# Single edits to a nanobody against a DUF4019 domain-containing protein

The target is a DUF4019 domain-containing protein from Rhodoferax.

Target sequence: MAQTAAPAAAAASAPGASDKETADKEAAGQLAAQGWLLLLDRQNWGGAWDAASQVFRGMVPIDTWMNAIPKDRLPLGTLVSRTPTTAVYKTTLQGRPDGEYVTAVFSTEYTNKKALEEVVTTVREPDGRWRVTGYFTR

Starting nanobody: EVQLVESGGGLVQPGGSLTLSCAASGSIFSLNIMAWYRQAPGKKRELVAGISSEGSTNYMDSVKGRFTISRDNAKNSVYLQMNSLRAEDTAVYYCAAFKYSNVEYPYWGQGTLVTVSS

Predicted structure:
Amino acid sequence: MAQTAAPAAAAASAPGASDKETADKEAAGQLAAQGWLLLLDRQNWGGAWDAASQVFRGMVPIDTWMNAIPKDRLPLGTLVSRTPTTAVYKTTLQGRPDGEYVTAVFSTEYTNKKALEEVVTTVREPDGRWRVTGYFTR
Amino acid sequence: EVQLVESGGGLVQPGGSLTLSCAASGSIFSLNIMAWYRQAPGKKRELVAGISSEGSTNYMDSVKGRFTISRDNAKNSVYLQMNSLRAEDTAVYYCAAFKYSNVEYPYWGQGTLVTVSS
Repeated sequence: MAQTAAPAAAAASAPGASDKETADKEAAGQLAAQGWLLLLDRQNWGGAWDAASQVFRGMVPIDTWMNAIPKDRLPLGTLVSRTPTTAVYKTTLQGRPDGEYVTAVFSTEYTNKKALEEVVTTVREPDGRWRVTGYFTR
Repeated sequence: EVQLVESGGGLVQPGGSLTLSCAASGSIFSLNIMAWYRQAPGKKRELVAGISSEGSTNYMDSVKGRFTISRDNAKNSVYLQMNSLRAEDTAVYYCAAFKYSNVEYPYWGQGTLVTVSS
């Protein structure tokens, strides 16, 4: 079943900033996303919520997260491989304040799902750390 | 795959009330969070209120105490009761639905116009 929705903000992401600075931010956000996904792989659902951004925790109540995430993750089985494919730095996202965001996509195989894309968005918080603020699979 | 249809917008006097409705339909999806956003001319779309499938709510500060979000999970519908309306509430109101967050691939409705004018 193909996803039919496209990101509304994709056209606004072309930066005029330093290519090296952008690449460093994309790498940092991707690394944070990858580390966060390992919490899900270990079924540490509460730890993943705790490590997410303040905005994520405010929008997604912990009881909603704890009820939903195991239903999405447990049927997949265990991780076989995860390959980062893209990471894109943006300063704007629809429905969010302006800031520093990185959307990272991973091509992932689990024992019960041979092909899945994991899409993880991180935001740079005032302490300078990149924290997960969005997650979905397709 | 998911379609969101808003209704209930219109012209209302300051101090008046309106109820907005949003019905979700389409392919099978867990809609963990449903929300109302609004966009006034020349401004960015902003979150007004959100509600989880478990009923937890959040509101922007300027509408707290005046607006109430509610949800009927059996009908896949969300409602926004707007009371004590002010001119600054004038905007196109959009229904949104997402699994965990409003970043990347949120589903949006077409919007319903609310005009608060004497």

Every structure and binding outcome here comes from computational prediction, and none is measured.

## 1. Y to F at position 100

Binder Y100, in CDR3, packs against target W65, A68, I69 and Y135 and hydrogen bonds to target D72. Changing it to F removes only the hydroxyl. The edit is predicted to be strongly deleterious, and the mutant cannot be placed reliably on the target. The bond to D72 therefore probably matters, since keeping the ring is not enough.

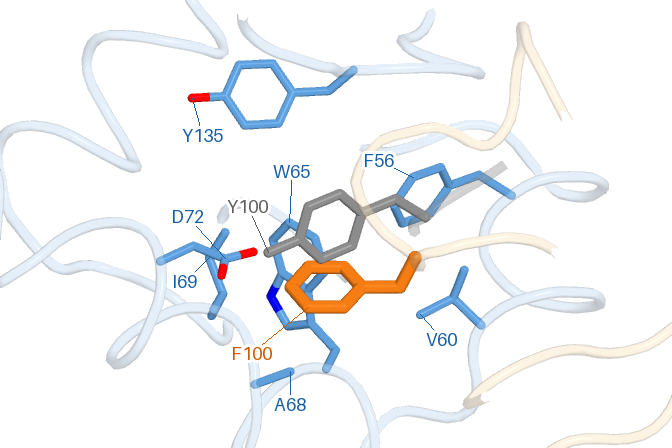
Y to F at binder position 100, with the old side chain gray, the new one orange and target residues, including W65, I69 and D72, blue. Here and below, any dashes link polar atoms that lie close in one sampled model; some don't hold up in repeat predictions, and the text doesn't count them.

## 2. V to Y at position 103

This edit puts a large aromatic ring in place of CDR3 V103, which touches target L93, R96 and T121. The result is a predicted loss. No dependable complex emerges, possibly because the ring is too bulky for the space beside the loop.

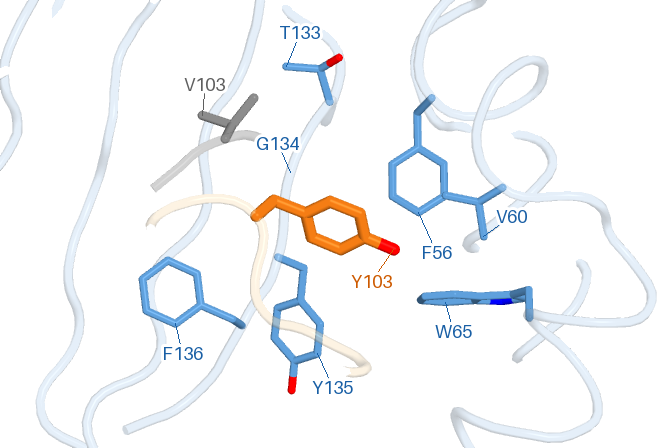
V to Y at position 103, superimposed on the earlier pose, with target F56, V60, W65 and Y135.

## 3. V to L at position 103

Binder V103, against target L93, R96 and T121, is lengthened by one carbon to L. This is predicted to be beneficial, and the mutant becomes the working design. L103 lies on a different patch, target F56, M59 and V60. Binder I33 and L47 also reach M59, and binder E54 gains packing against target T64, while binder E104 leaves target F136. Better coverage of the hydrophobic surface around M59 likely explains the gain.

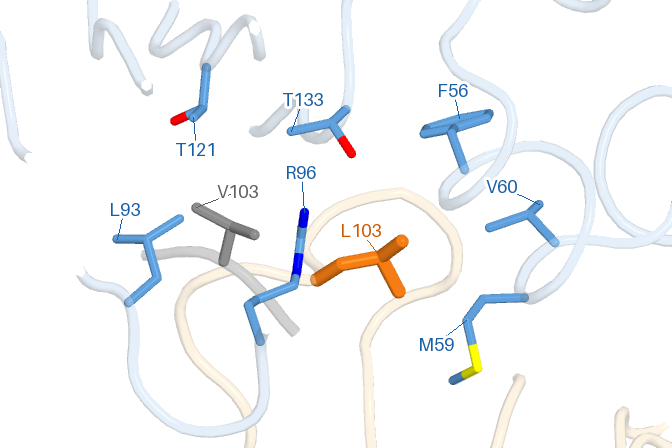
V to L at position 103, with target F56, M59, V60, L93, R96 and T121.

## 4. N to W at position 102

In the working design, CDR3 N102 makes a backbone-to-backbone hydrogen bond with target Y135 and rests against target F136, both in a strand. Substituting W gives a large predicted loss. The model finds no trustworthy pose, and the bulky indole may keep the loop from pairing with the strand.

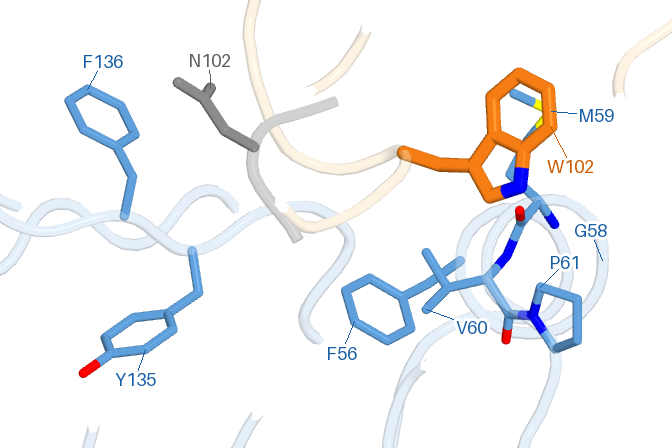
N to W at position 102, superimposed on the earlier pose, with target M59, V60, Y135 and F136.

## 5. Y to H at position 100

H puts a smaller polar ring in place of binder Y100, which now contacts target W65, A68, I69 and D72 and still hydrogen bonds to D72. The mutant is predicted to be strongly deleterious, and its placement is uncertain. H can donate a hydrogen bond, but it is probably too short to reach D72 while covering the helix.

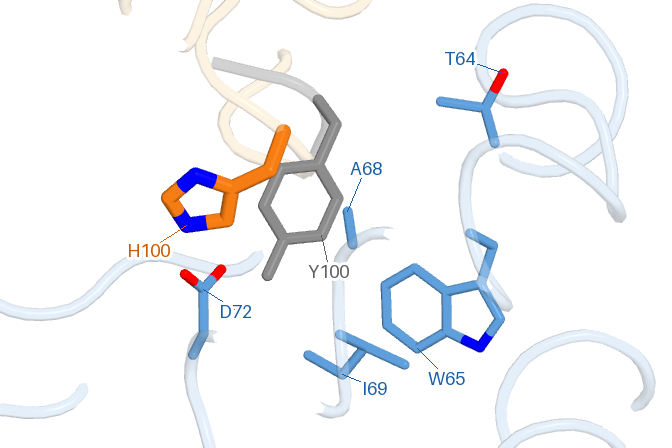
Y to H at position 100, with target W65, A68, I69 and D72.

## 6. N to Y at position 102

Binder N102, which pairs with the target Y135 backbone and touches target F136, is changed to Y. A large predicted loss follows, with no well-defined binding mode. As with W, an aromatic ring may crowd the loop where it meets the strand.

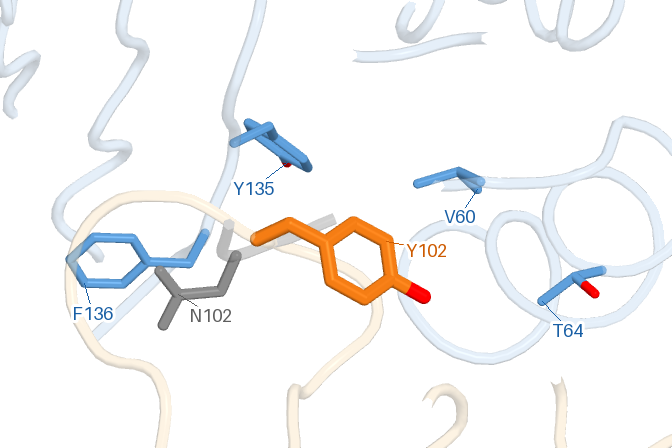
N to Y at position 102, with target V60, T64, Y135 and F136.

## 7. E to V at position 54

Binder E54, in CDR2, leans on target T64 and hydrogen bonds to it. Replacing it with V is predicted to be strongly deleterious. The new contacts cannot be assigned with confidence, but a short nonpolar side chain cannot make that hydrogen bond, which may help hold CDR2 on the helix.

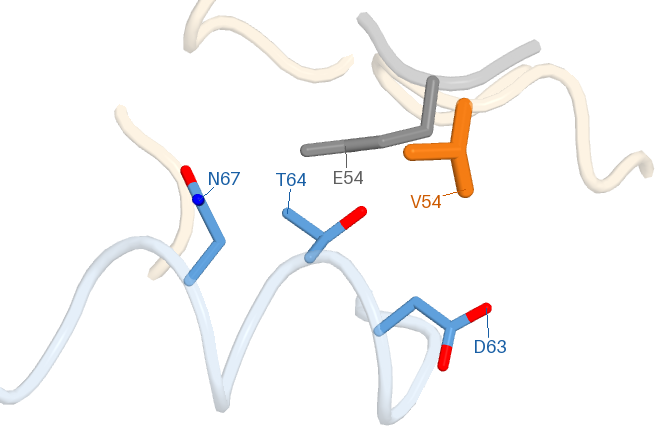
E to V at position 54, with target D63, T64 and N67.

## 8. Y to N at position 105

CDR3 Y105, which lies against target F136, is exchanged for the smaller, polar N. The edit gives a predicted gain and joins L103 in the working design. N105 still touches F136, so the ring appears unnecessary, but the contacts do not explain the improvement.

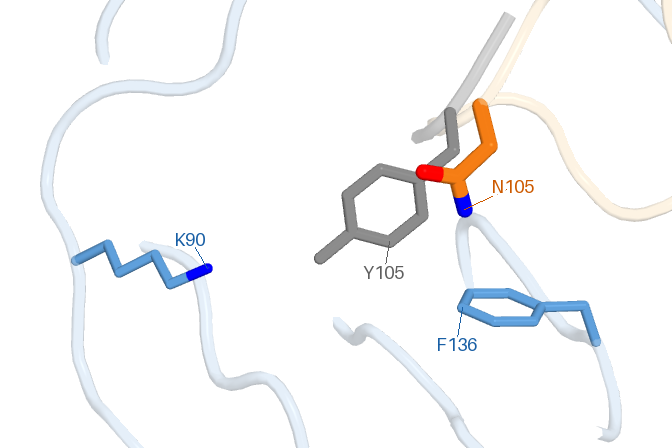
Y to N at position 105, with target K90 and F136.

## 9. K to Y at position 99

CDR3 K99 forms a salt bridge with target D72, and Y removes its positive charge. The outcome is a large predicted loss. Binder Y99 hydrogen bonds to D72, which suggests that a neutral donor is a poor substitute for the charge pair.

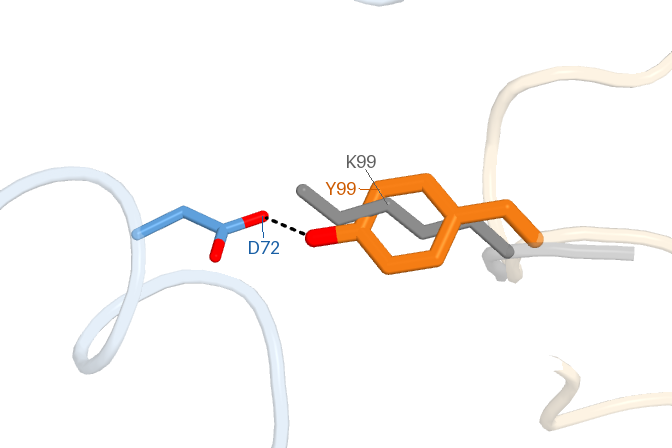
K to Y at position 99, with target D72.

## 10. L to G at position 103

This edit removes the side chain of binder L103, which covers target F56, M59 and V60. It is predicted to be deleterious. G103 only grazes target L93, R96, T121, T133 and G134. Other contacts shift too: binder S101 trades a hydrogen bond to the target Y135 backbone for one to target R96, and binder Y100 packs against Y135 instead of target D72. Lost hydrophobic contact and a looser loop are the likely causes.

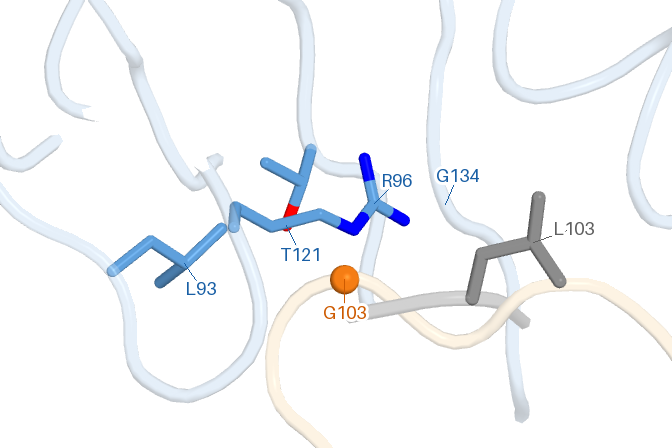
L to G at position 103, with the earlier binder superimposed on the new pose beside target L93, R96, T121 and G134.

## 11. S to A at position 101

CDR3 S101 sits among target F56, W65 and Y135, and both its backbone and its hydroxyl hydrogen bond to the Y135 backbone. Removing the hydroxyl with A is predicted to be beneficial, and the edit is carried forward. A101 keeps the aromatic contacts and the backbone pairing. This nonpolar pocket probably suits a methyl group better, even at the cost of a hydrogen bond.

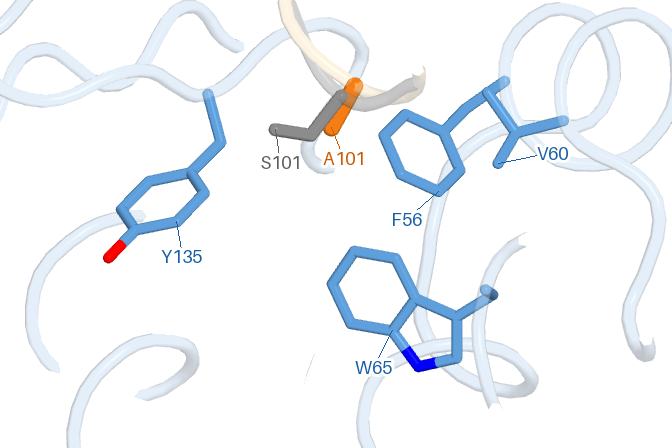
S to A at position 101, with target F56, V60, W65 and Y135.

## 12. A to L at position 101

Binder A101, enclosed by target F56, W65 and Y135, is enlarged to L. The mutant shows a large predicted loss and has no reliable pose. The pocket seems too small for L, which could push the binder backbone away from Y135.

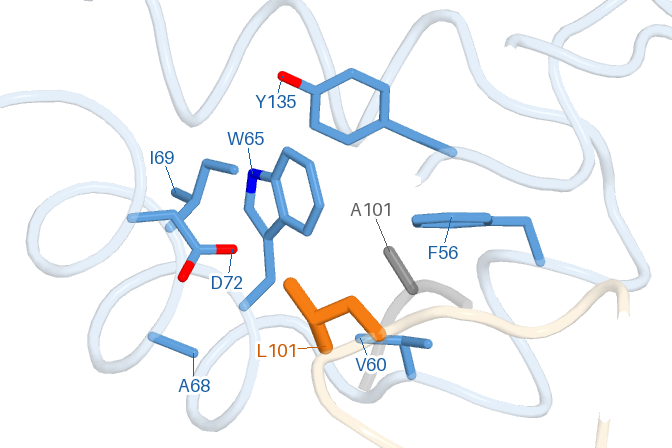
A to L at position 101, with target F56, V60, W65, I69 and Y135.

## 13. L to I at position 103

Binder L103, on target F56, M59 and V60, is swapped for its isomer I. This brings a predicted loss. I103 touches target M59 and T133 but neither F56 nor V60. Binder Y100 picks up V60, while binder A101 loses target W65 and binder N32 loses target T64. Branching next to the backbone, as in V, apparently fits this patch less well.

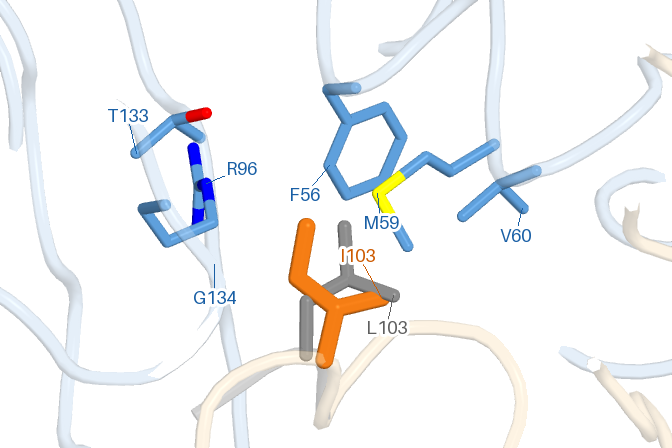
L to I at position 103, with target F56, M59, V60 and T133.

## 14. K to R at position 99

R keeps the charge of binder K99, the salt-bridge partner of target D72. The edit is predicted to be neutral, and the working design retains K. R99 forms the same salt bridge, so charge seems to matter more here than side-chain shape.

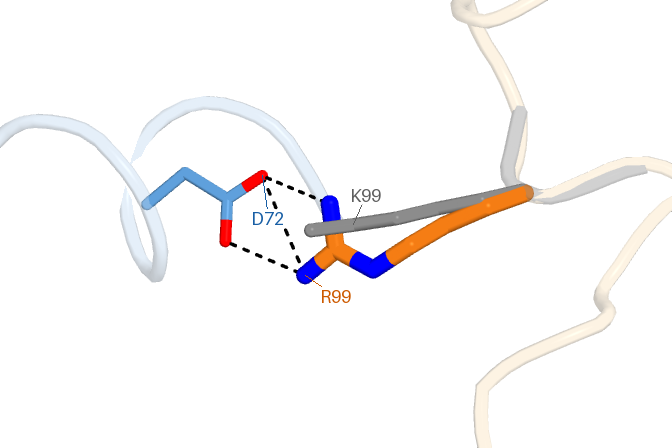
K to R at position 99, with target D72.

## 15. L to Q at position 103

Q introduces a polar amide where binder L103 meets target F56, M59 and V60. It is predicted to be strongly deleterious. Q103 keeps M59 and hydrogen bonds to target R96, but leaves F56 and V60. Although binder Y100 gains V60, binder I33 loses M59 and V60, and binder A101 loses target W65. The new bond probably cannot make up for the lost hydrophobic packing.

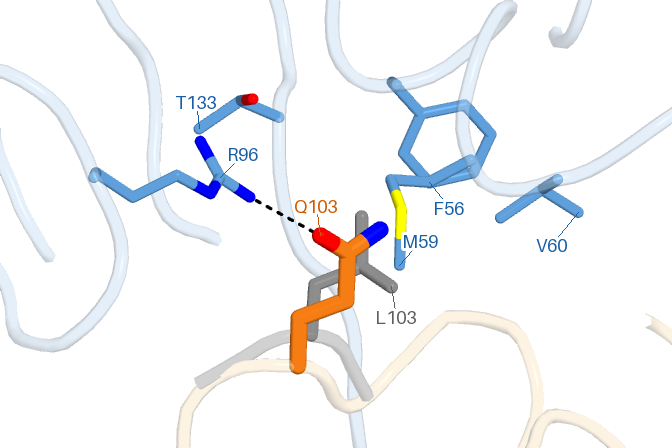
L to Q at position 103, with target F56, M59, V60 and R96.

## 16. N to Y at position 102

Y again replaces binder N102, now in a design carrying A101 and N105, where N102 still pairs with target Y135 and contacts target F136. The result is again a large predicted loss with no clear pose. The nearby edits do not appear to make room for a ring.

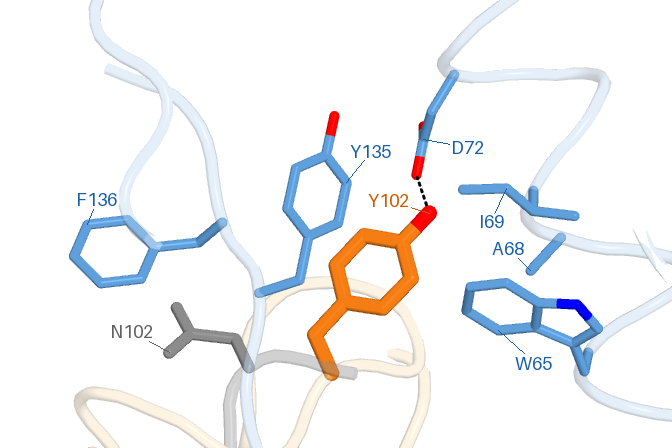
N to Y at position 102, with target W65, I69, Y135 and F136.

## The final design and what the target favors

The best design is mutant 11, which combines V to L at position 103, Y to N at position 105 and S to A at position 101. It shows a large predicted gain over the start, and its interface is modelled with confidence.

Final nanobody: EVQLVESGGGLVQPGGSLTLSCAASGSIFSLNIMAWYRQAPGKKRELVAGISSEGSTNYMDSVKGRFTISRDNAKNSVYLQMNSLRAEDTAVYYCAAFKYANLENPYWGQGTLVTVSS

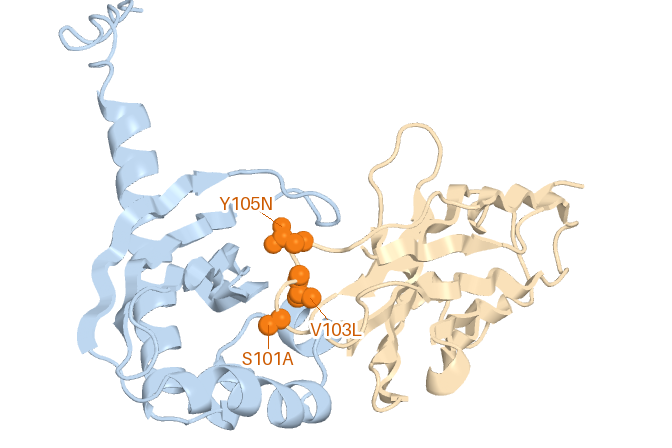
The whole final complex, with the target pale blue, the binder pale orange and the side chains that differ from the start as orange spheres.

The predictions favor an interface carried by CDR3 positions 99 to 103. Target D72 is best met by both a positive charge at binder position 99, K or R, and Y at 100, whose ring also covers the helix. Binder position 101 favors a small nonpolar A in the aromatic pocket, and 102 favors N over large rings, with both backbones bonded to target Y135. At binder position 103, L best fits target F56, M59 and V60. Beyond this core, binder position 105 favors N over Y, and position 54 favors the hydrogen-bonding E over V beside target T64.

The predictions argue against removing the charge at binder position 99, using F or H at 100, placing bulky side chains at 101 or 102, or putting V at 54. At 103, they disfavor glycine and the beta-branched, aromatic and polar side chains tried.